Mutating an antibody Fv against a DUF427 domain-containing protein

The starting design was an antibody Fv that sat against strands and loops of a DUF427 domain-containing protein from Actinomycetes.

Target: MDALRSHRHVRIELDDVLLAETECPVLLFETGLPTRYYIDRTDIDFSHLKPSPTQTICPYKGITSGYWSVEIGERLHPDLAWTYRHPTISVVEIAGMVAFYNEKLDIYVDQALLSRPSTHFG

Starting design: VH: QVQLVESGGGVVQPGRSLRLSCAASGFDVSDYRMHWVRQAPGKGLEWVALIGYDGDNKYYADSVKGRFTISRDNSKNTVYLQVNTLRAEDTALYYCARFYRSKTRGRPREDSYWGQGTLVTVSS VL: QSVLTQPPSVSAAPGQMVTISCSGSSSKIEKLWVSWYQHLPGTAPKLLIYDNKKLASGIPDRFSGSKSGTSVTLGITGLQTGDEADYYCGTFLFSEKRLVFGGGTKLTVL

Backbone model:
């Protein structure tokens, strides 16, 4: 499991609504998972993000300290984003950053749309 | 209010050099990508160069690579374009411009700011 | 081979409507976020539209942007003689860290 600071352009949308856009993501490479793009909170449009009580535990990253659902118009997309305020020391680079499920929204990296991966998350 | 003022253009012979300046006010040039864009007589807009945040990342159009150098002096809030080995095809009105948001934040901005341009004429 | 292709000219009478296209020509670019600029004689270029369809601050809503596939369109309704200008589309190519303009479109208002 490797965390890499990057200068690639990352833009995240759902239903053509901008959720996040950065040129300084942290890329987290995990065996058996798609690359997750961790984004500084200052690069996120929280006006579409609603806090969720969901919590998950990863033996390698730790316990999530937050989840968000995404609301666009009247439609709510549950639990699409998460954060680790206190991740394990091996991935301290992601602390306080927000990641989104690649499986459920549109992620553009250097203007190329990523294929949505098939995982047990959907 | 944001303002960009270019200077340093003039009439020069081929092979000579000029230093163009872009004095900025209303923002810190270190917080933005800063660009030079030129327009030759009767031609369209051509991007020339950019200097990234903090001044370390510099990118050039192929037509000027190796001859032009972009730089920044944060204490003077000024961007420079050193234009060397000038050719007739470098004759143009040179604009300084700011397009995108500050620093490494990638969200698109709703604005752009351009100066009035400085004219470079390369003539024998 | 320009990354962005525009028609060289368009014309219409005052009060009419025109559209100006901007097409991506590179197979390596799947998504463009295009800005439109008006360049009036004797002035600096002025931003009209950004992010394909968002109206820039202070620009009247008779200017509009739309997108279909890799093509983006500037629309101008209620043409005025003051709209006679050159119009450019532009986009930033993040993988190459360079700004690209289309060749420009000259609008003539008859």
């Amino acid at each position: 499991m490797d965390a890499l600071r990057s200068h690639r352009h990352v833009r995240i949308e759902l239903d053509d609504v901008l959720l996040a856009e950065t040129e300084c993501p942290v890329l987290l490479f995990e065996t058996g998972l798609p690359t997750r793009y961790y984004i500084d909170r200052t690069d996120i449009d929280f006006s579409h993000l609603k806090p969720s009580p969901t919590q998950t535990i990863c033996p390698y990253k730790g316990i999530t300290s937050g989840y968000w659902s995404v609301e666009i118009g009247e439609r709510l997309h549950p639990d699409l984003a998460w954060t680790y305020r206190h991740p394990t020391i091996s991935v301290v680079e992601i602390a306080g950053m927000v990641a989104f499920y690649n499986e459920k929204l549109d992620i553009y990296v250097d203007q190329a749309l990523l294929s949505r991966p098939s995982t047990h998350f959907g | 209010q944001v303002q960009l003022v270019e200077s340093g253009g003039g009439v020069v012979q081929p092979g000579r050099s000029l230093r163009l300046s872009c004095a900025a006010s209303g923002f810190d040039v270190s917080d933005y990508r800063m660009h030079w864009v030129r327009q030759a007589p009767g031609k369209g807009l051509e991007w020339v160069a950019l200097i990234g945040y903090d001044g370390d990342n510099k990118y050039y159009a192929d037509s000027v690579k190796g001859r032009f150098t972009i730089s920044r002096d944060n204490s003077k809030n000024t961007v420079y374009l050193q234009v060397n080995t000038l050719r007739a095809e470098d004759t143009a009105l040179y604009y300084c411009a700011r397009f995108y948001r500050s620093k490494t934040r990638g969200r698109p901005r709703e604005d752009s700011y351009w100066g009035q341009g400085t004219l470079v004429t390369v003539s024998s | 081979q320009s990354v962005l292709t525009q028609p060289p000219s368009v014309s219409a009478a005052p009060g009419q409507m025109v559209t100006i296209s901007c097409s991506g020509s590179s197979s390596k670019i799947e998504k463009l976020w295009v800005s439109w600029y008006q360049h009036l004689p004797g002035t600096a270029p002025k931003l009209l539209i950004y992010d394909n369809k968002k109206l820039a601050s202070g620009i009247p809503d008779r200017f509009s942007g739309s997108k279909s596939g890799t093509s983006v369109t500037l629309g101008i309704t209620g043409l005025q003689t003051g709209d006679e200008a050159d119009y450019y589309c532009g986009t930033f190519l993040f993988s190459e860290k360079r700004l690209v303009f289309g060749g420009g479109t000259k609008l003539t208002v008859l």

All structures and binding effects here came from computation rather than measurement. Binder residues are marked HC (heavy chain) or LC (light chain) and numbered sequentially along each chain; unmarked residues are the target's.

The light chain made most of the contacts, with LC Lys31, LC Trp33 and LC Phe94 gathered around Gln111. Salt bridges joined HC Arg33 and LC Lys97 to Glu23, HC Arg101 to Asp43, and LC Asp51 to Arg11. Each design was compared with the parent sequence, the best found up to that point.

The first design combined HC Thr104His, HC Arg105Lys, LC Glu30Trp and LC Phe94Arg. In CDR-H3, HC Thr104 had no stable contact and HC Arg105 grazed Thr42 and Asp43. LC Glu30 lay against Ala112 and hydrogen-bonded to the Leu113 backbone, while LC Phe94, in CDR-L3, rested on His9, Glu23 and Gln111. Predicted binding deteriorated sharply, and no reliable pose emerged. Losing the aromatic ring may have mattered, but the four mutations could not be separated.

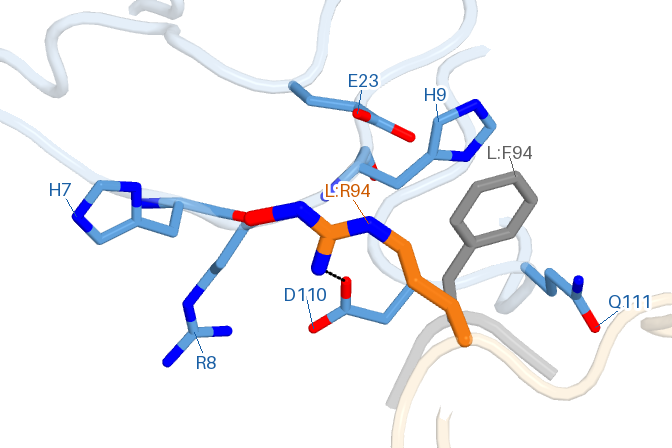
LC Phe94Arg near His9, Glu23 and Gln111, with the old side chain gray, the new one orange and target residues blue. Dashes in these pictures mark polar contacts in a single prediction; the discussion ignores those that don't recur across predictions.

The next design carried HC Gly106Asp, HC Pro108Ala, LC Glu30Trp and LC Phe94Leu. HC Gly106 had brushed Glu21 and Asp43, HC Pro108 had rested on Glu21, and the LC sites were as before. This variant gave a large predicted affinity loss, with no dependable pose. An aspartate beside two target carboxylates was one plausible liability.

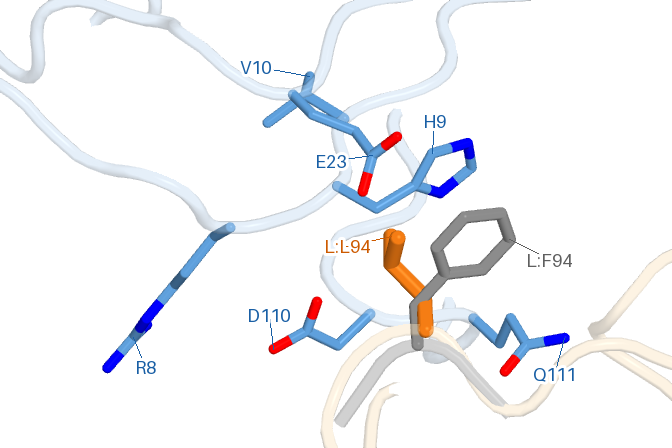
LC Phe94Leu, overlaid on the parent pose, near His9, Glu23 and Gln111.

HC Gly106Phe and LC Phe94Gln added a ring near Asp43 and removed the one on His9 and Glu23. The pair was classed as affinity-reducing in the prediction. In a shifted pose, HC Phe106 reached Leu18 and Asp43 through Asp45, but LC Gln94 left Glu23 and LC Glu30 lost its hydrogen bond. The new packing apparently did not cover the losses.

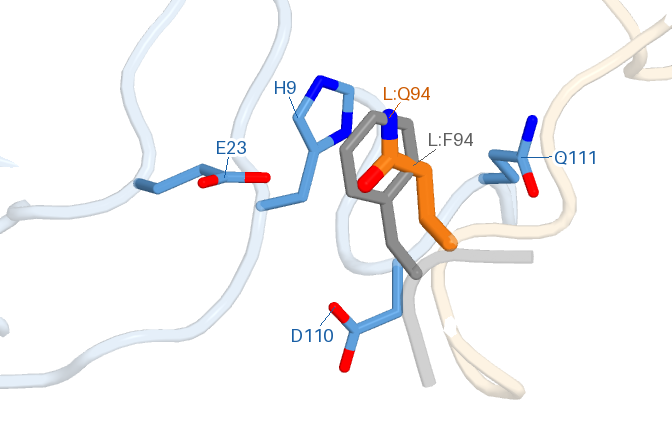
LC Phe94Gln beside His9, Glu23, Asp110 and Gln111.

HC Arg107His replaced a residue that skimmed Asp43 through Asp45, while LC Phe94Leu again altered the contact with His9, Glu23 and Gln111. The complex was expected to form far less readily, and its pose was uncertain. With the HC contact so light, suspicion fell on leucine, which lacks a flat aromatic face.

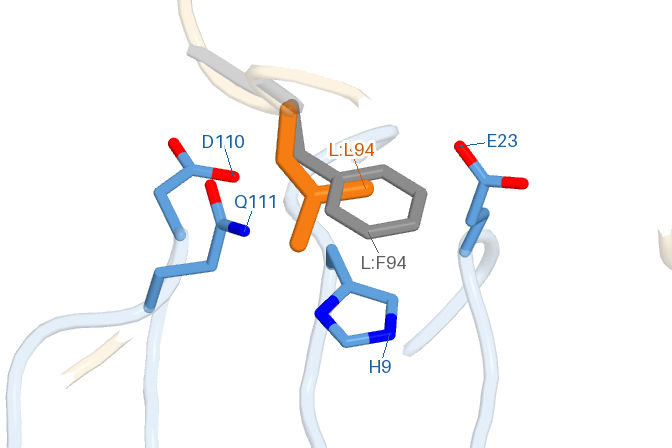
LC Phe94Leu, placed on the parent pose, among His9, Glu23, Asp110 and Gln111.

Another design joined HC Arg33Asp, HC Pro108Arg, LC Lys28Asp and LC Phe94Tyr. The HC residues had engaged Glu23 and Glu21 respectively; LC Lys28 had no lasting contact. Modelled binding deteriorated. LC Tyr94 kept the phenylalanine's contacts, but the pose moved, HC Asp33 lost the salt bridge and HC Arg108 only grazed Asp45. Charge reversal near Glu23 was a likely cost.

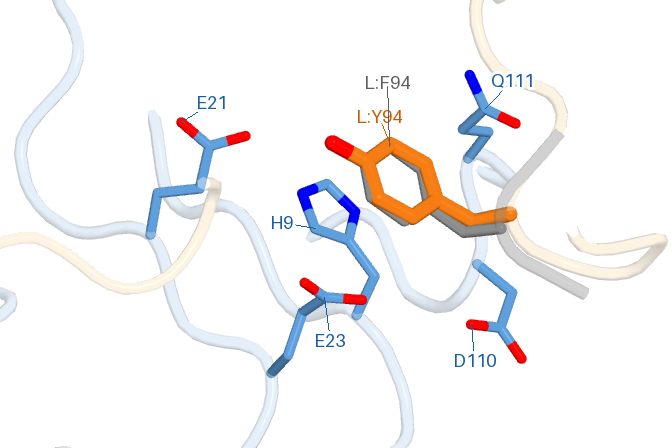
LC Phe94Tyr beside His9, Glu21, Glu23 and Gln111.

HC Arg105Phe and LC Thr91Gly changed residues that lightly touched Thr42 and Asp43, and Gln111, respectively. The prediction was affinity parity. HC Phe105 packed against Leu18 and Asp43 through Asp45 and formed a backbone hydrogen bond with Thr42. The pose shift cost LC Glu30 its hydrogen bond and LC Lys31 its Tyr108 packing, perhaps cancelling the gain.

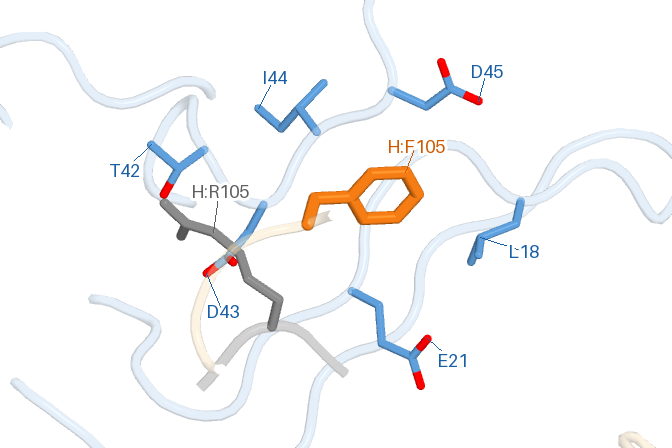
HC Arg105Phe near Leu18 and Thr42 through Asp45, with the parent overlaid on the new pose.

HC Arg33Ser and LC Lys97Ile replaced both salt-bridge partners of Glu23, alongside LC Lys31Glu, at a residue touching Tyr108 and Gln111, and LC Phe94Leu. The mutant was computed to be strongly affinity-reducing and had no trustworthy pose. Removing positive charge and the ring around Glu23 together probably left too little to anchor it.

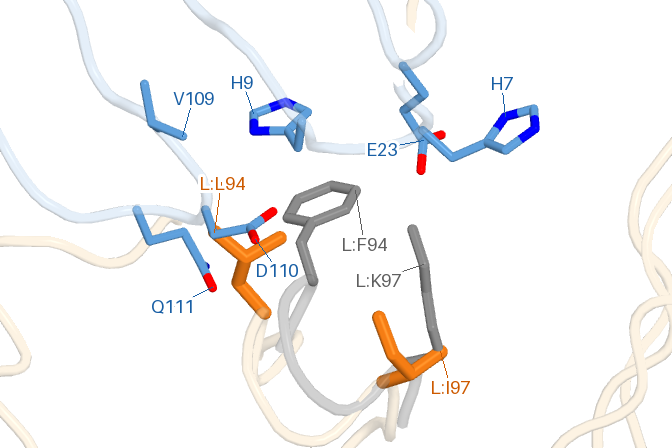
LC Phe94Leu and LC Lys97Ile, set on the parent pose, near His9, Glu23 and Gln111.

HC Thr104Leu and HC Gly106Arg, at sites with little or no contact, came with LC Glu30Ile, beside Ala112, and LC Phe94Tyr. This complex was expected to form more readily, and the design became the parent sequence. LC Tyr94 kept the ring's contacts and added Asp110, LC Ile30 leaned on Gln111, and LC Lys31 gained a hydrogen bond to the Gln111 backbone. Both new HC residues only brushed Asp43, so a closer fit around Gln111 seemed the likelier explanation.

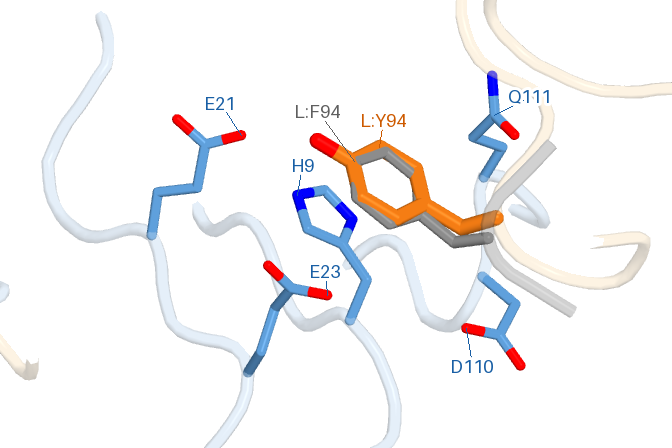
LC Phe94Tyr with His9, Glu23, Asp110 and Gln111.

HC Arg105Val and HC Arg106Asn removed two charges. HC Arg105 had by then settled against Cys24 and Asp40, near Arg5, while HC Arg106 grazed Thr42 and Asp43. Predicted binding held steady, and the parent was kept. Neither replacement made a stable contact, though LC Lys97 regained its bridge to Glu23. The arginines seemed to contribute little in this pose.

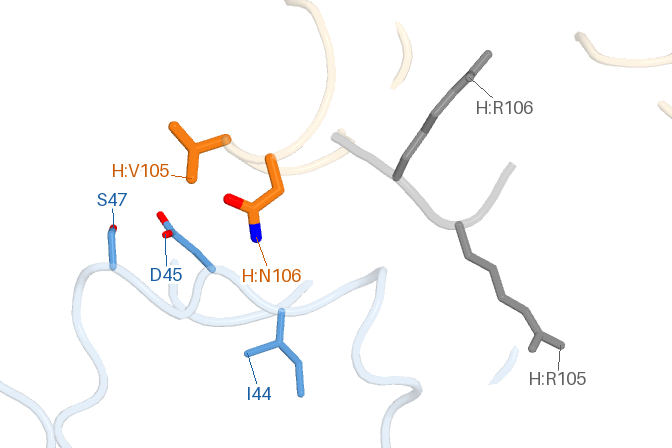
HC Arg105Val and HC Arg106Asn near Ile44, Asp45 and Ser47, with the parent placed on the new pose.

An LC-only design combined Ile29Asn, Lys31Thr, Val34Ile and Leu55Arg. Of these, only LC Lys31 had engaged the target, at Asp16, Tyr108 and Gln111. The variant gave a predicted affinity gain and became the parent sequence. In a shifted pose, LC Thr31 kept the Tyr108 packing and Gln111 backbone bonds but lost the Asp16 salt bridge, LC Asn29 grazed Ala112, and LC Lys97 paired with Glu23. These contacts did not clearly explain the gain.

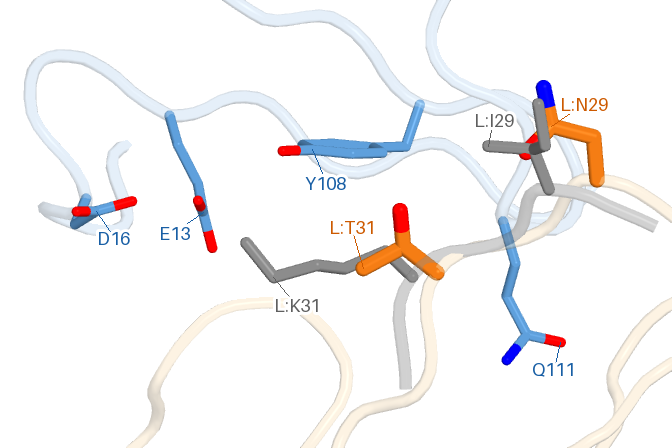
LC Lys31Thr and LC Ile29Asn near Glu13, Asp16, Tyr108 and Gln111.

HC Tyr32His and HC Phe99Arg changed two residues without stable target contacts. The pair was predicted to be affinity-enhancing and was carried forward. Neither new residue engaged the target, but HC Arg101 and HC Leu104 gained packing on Glu21, and HC Lys103 on Thr42. LC Asp51 moved away from the like-charged Glu21, while LC Lys97 lost its bridge and LC Phe92 its hydrogen bond to Gln111. The benefit was probably indirect, through the seating of CDR-H3.

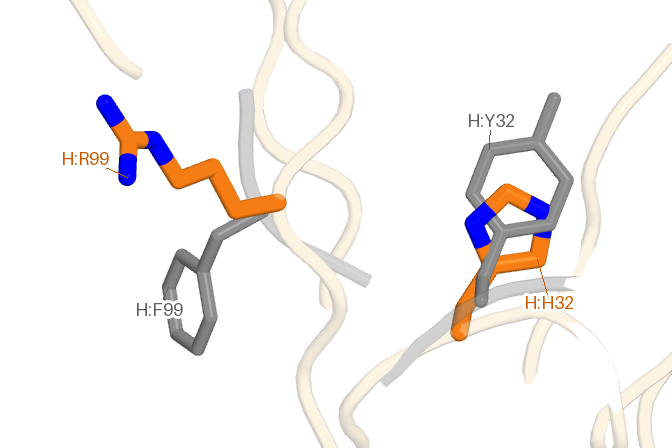
HC Tyr32His and HC Phe99Arg, with no target residue close enough to draw.

HC Arg101Tyr, HC Leu104Ser, LC Tyr94Phe and LC Ser95Tyr followed. In the parent, HC Arg101 formed a salt bridge with Glu21, and HC Leu104 nestled against Leu18, Ala20, Glu21, Ile44 and Asp45. LC Tyr94 covered His9, Glu23 and Gln111, and LC Ser95 touched Asp110. The complex was expected to form less readily. The LC replacements kept their contacts and HC Tyr101 hydrogen-bonded to Glu21, but HC Ser104 disengaged and HC Lys103 lost Thr42 and Asp43 as the pose moved. A loosened CDR-H3 was the likely cause.

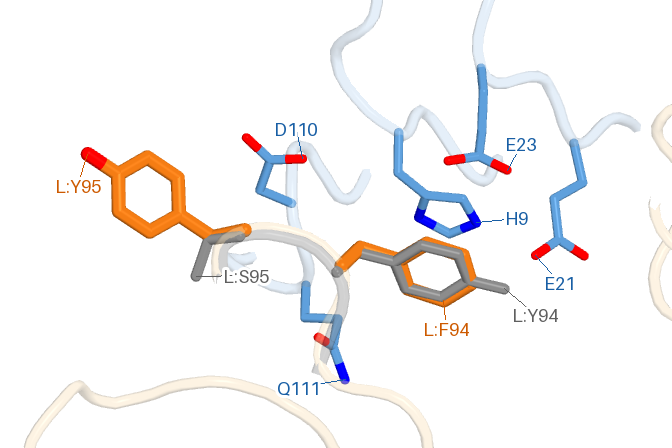
LC Tyr94Phe and LC Ser95Tyr near His9, Glu23, Asp110 and Gln111.

HC Leu104Gln, HC Arg105Asp, LC Trp33Gln and LC Ser95Asn were tried together. Besides the leucine's patch and the Asp110 contact, these involved the backbone bonds of HC Arg105 with Thr42 and Ile44, and the packing of LC Trp33 on Arg11, Tyr108 and Gln111. Computed binding deteriorated. The pose shifted, both HC replacements disengaged and LC Gln33 lost Tyr108. Polar and acidic side chains probably suited the greasy, acid-rimmed HC site poorly.

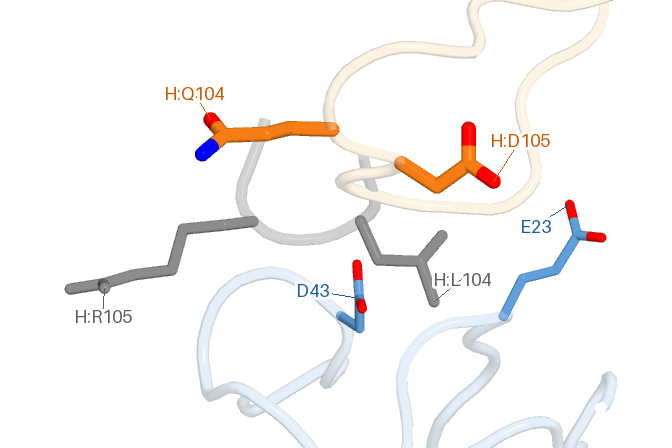
HC Leu104Gln and HC Arg105Asp with Glu23 and Asp43, the parent overlaid on the new pose.

HC Arg101Phe and LC Ser95Tyr put rings at the Glu21 salt bridge and the Asp110 contact. The result was a predicted affinity loss. Both still packed on their partners, but the bridge was gone, and in the shifted pose HC Lys103 lost Thr42 and Asp43 and HC Leu104 left Leu18. The arginine may have held the loop in place, although LC Tyr95 accompanied both of its aromatic replacements and could have shared the blame.

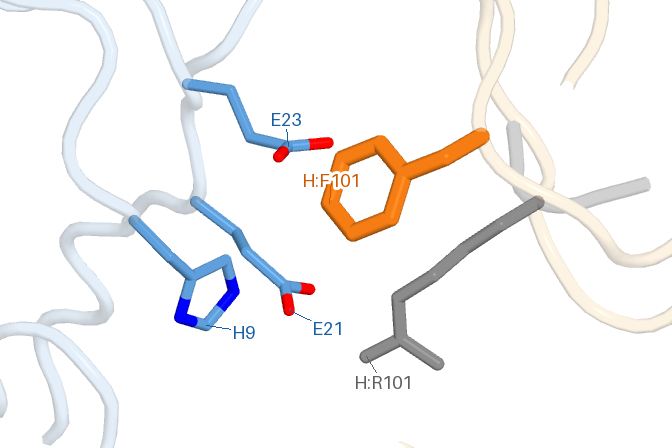
HC Arg101Phe near His9, Glu21 and Glu23, with the parent set on the new pose.

HC Leu104Glu and LC Tyr94Gly changed the residue on the Leu18 and Ile44 patch and the ring on His9, Glu23 and Gln111. The prediction classed this mutant as strongly affinity-reducing, with no credible pose. Glutamate would have faced Glu21 and Asp45, and glycine offered no side chain to pack, so either could have been responsible.

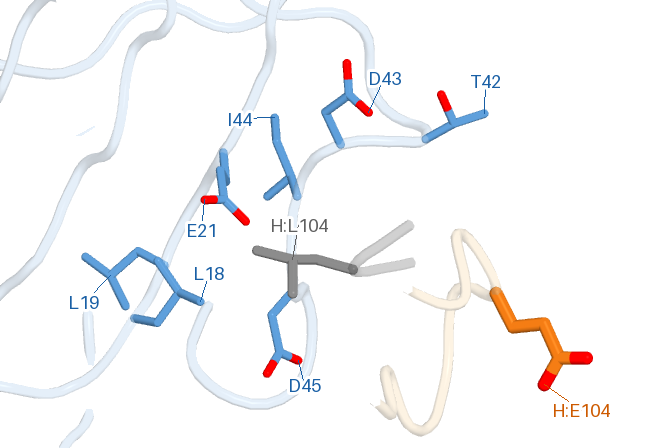
HC Leu104Glu, overlaid on the parent pose, near Leu18, Glu21, Ile44 and Asp45.

HC Arg101Lys and HC Lys103Pro altered the partners of Glu21 and Asp43, together with LC Thr91Ser, which grazed Gln111, and LC Tyr94Glu, at the ring site. The complex was expected to form far less readily. The pose moved, both salt bridges disappeared, and LC Glu94 sat close to Glu23. Lost attraction and added repulsion probably compounded each other.

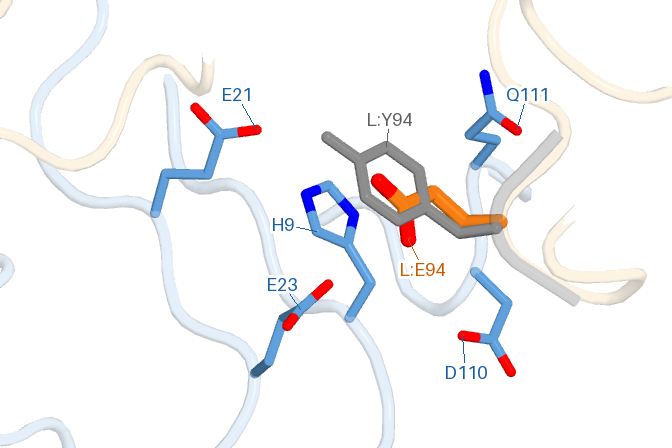
LC Tyr94Glu beside His9, Glu21, Glu23 and Gln111.

The best design overall carried HC Tyr32His, Phe99Arg, Thr104Leu and Gly106Arg, with LC Ile29Asn, Glu30Ile, Lys31Thr, Val34Ile, Leu55Arg and Phe94Tyr. It had a confidently modelled interface and was predicted to bind far better than the starting design.

Best design: VH: QVQLVESGGGVVQPGRSLRLSCAASGFDVSDHRMHWVRQAPGKGLEWVALIGYDGDNKYYADSVKGRFTISRDNSKNTVYLQVNTLRAEDTALYYCARRYRSKLRRRPREDSYWGQGTLVTVSS VL: QSVLTQPPSVSAAPGQMVTISCSGSSSKNITLWISWYQHLPGTAPKLLIYDNKKRASGIPDRFSGSKSGTSVTLGITGLQTGDEADYYCGTFLYSEKRLVFGGGTKLTVL

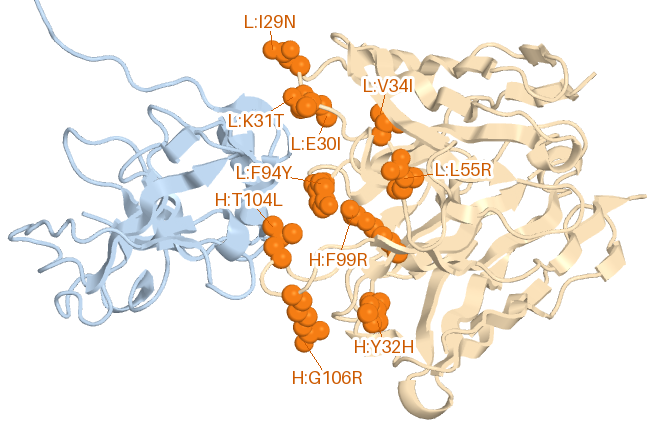
The whole final complex, with the target pale blue, the binder pale orange and side chains that differ from the start as orange spheres.

Since no mutation was tested alone, the preferences are inferences. On the light chain, the predictions favored tyrosine or phenylalanine at LC 94, against His9, Glu23 and Gln111; every design without a ring there fared worse. LC Ile30, LC Thr31 and LC Trp33 completed the fit around Tyr108 and Gln111, with LC Asp51 paired to Arg11. On the heavy chain, they favored positive partners for the target's acids: HC Arg33 for Glu23, HC Arg101 for Glu21 and HC Lys103 for Asp43. They also favored a hydrophobic HC Leu104 against Leu18, Ala20 and Ile44, with the backbone of HC 104 and HC 105 bonded to the Thr42 loop. They argued against acidic side chains facing Glu21, Glu23 or Asp43 through Asp45, and against mutations that unseat CDR-H3.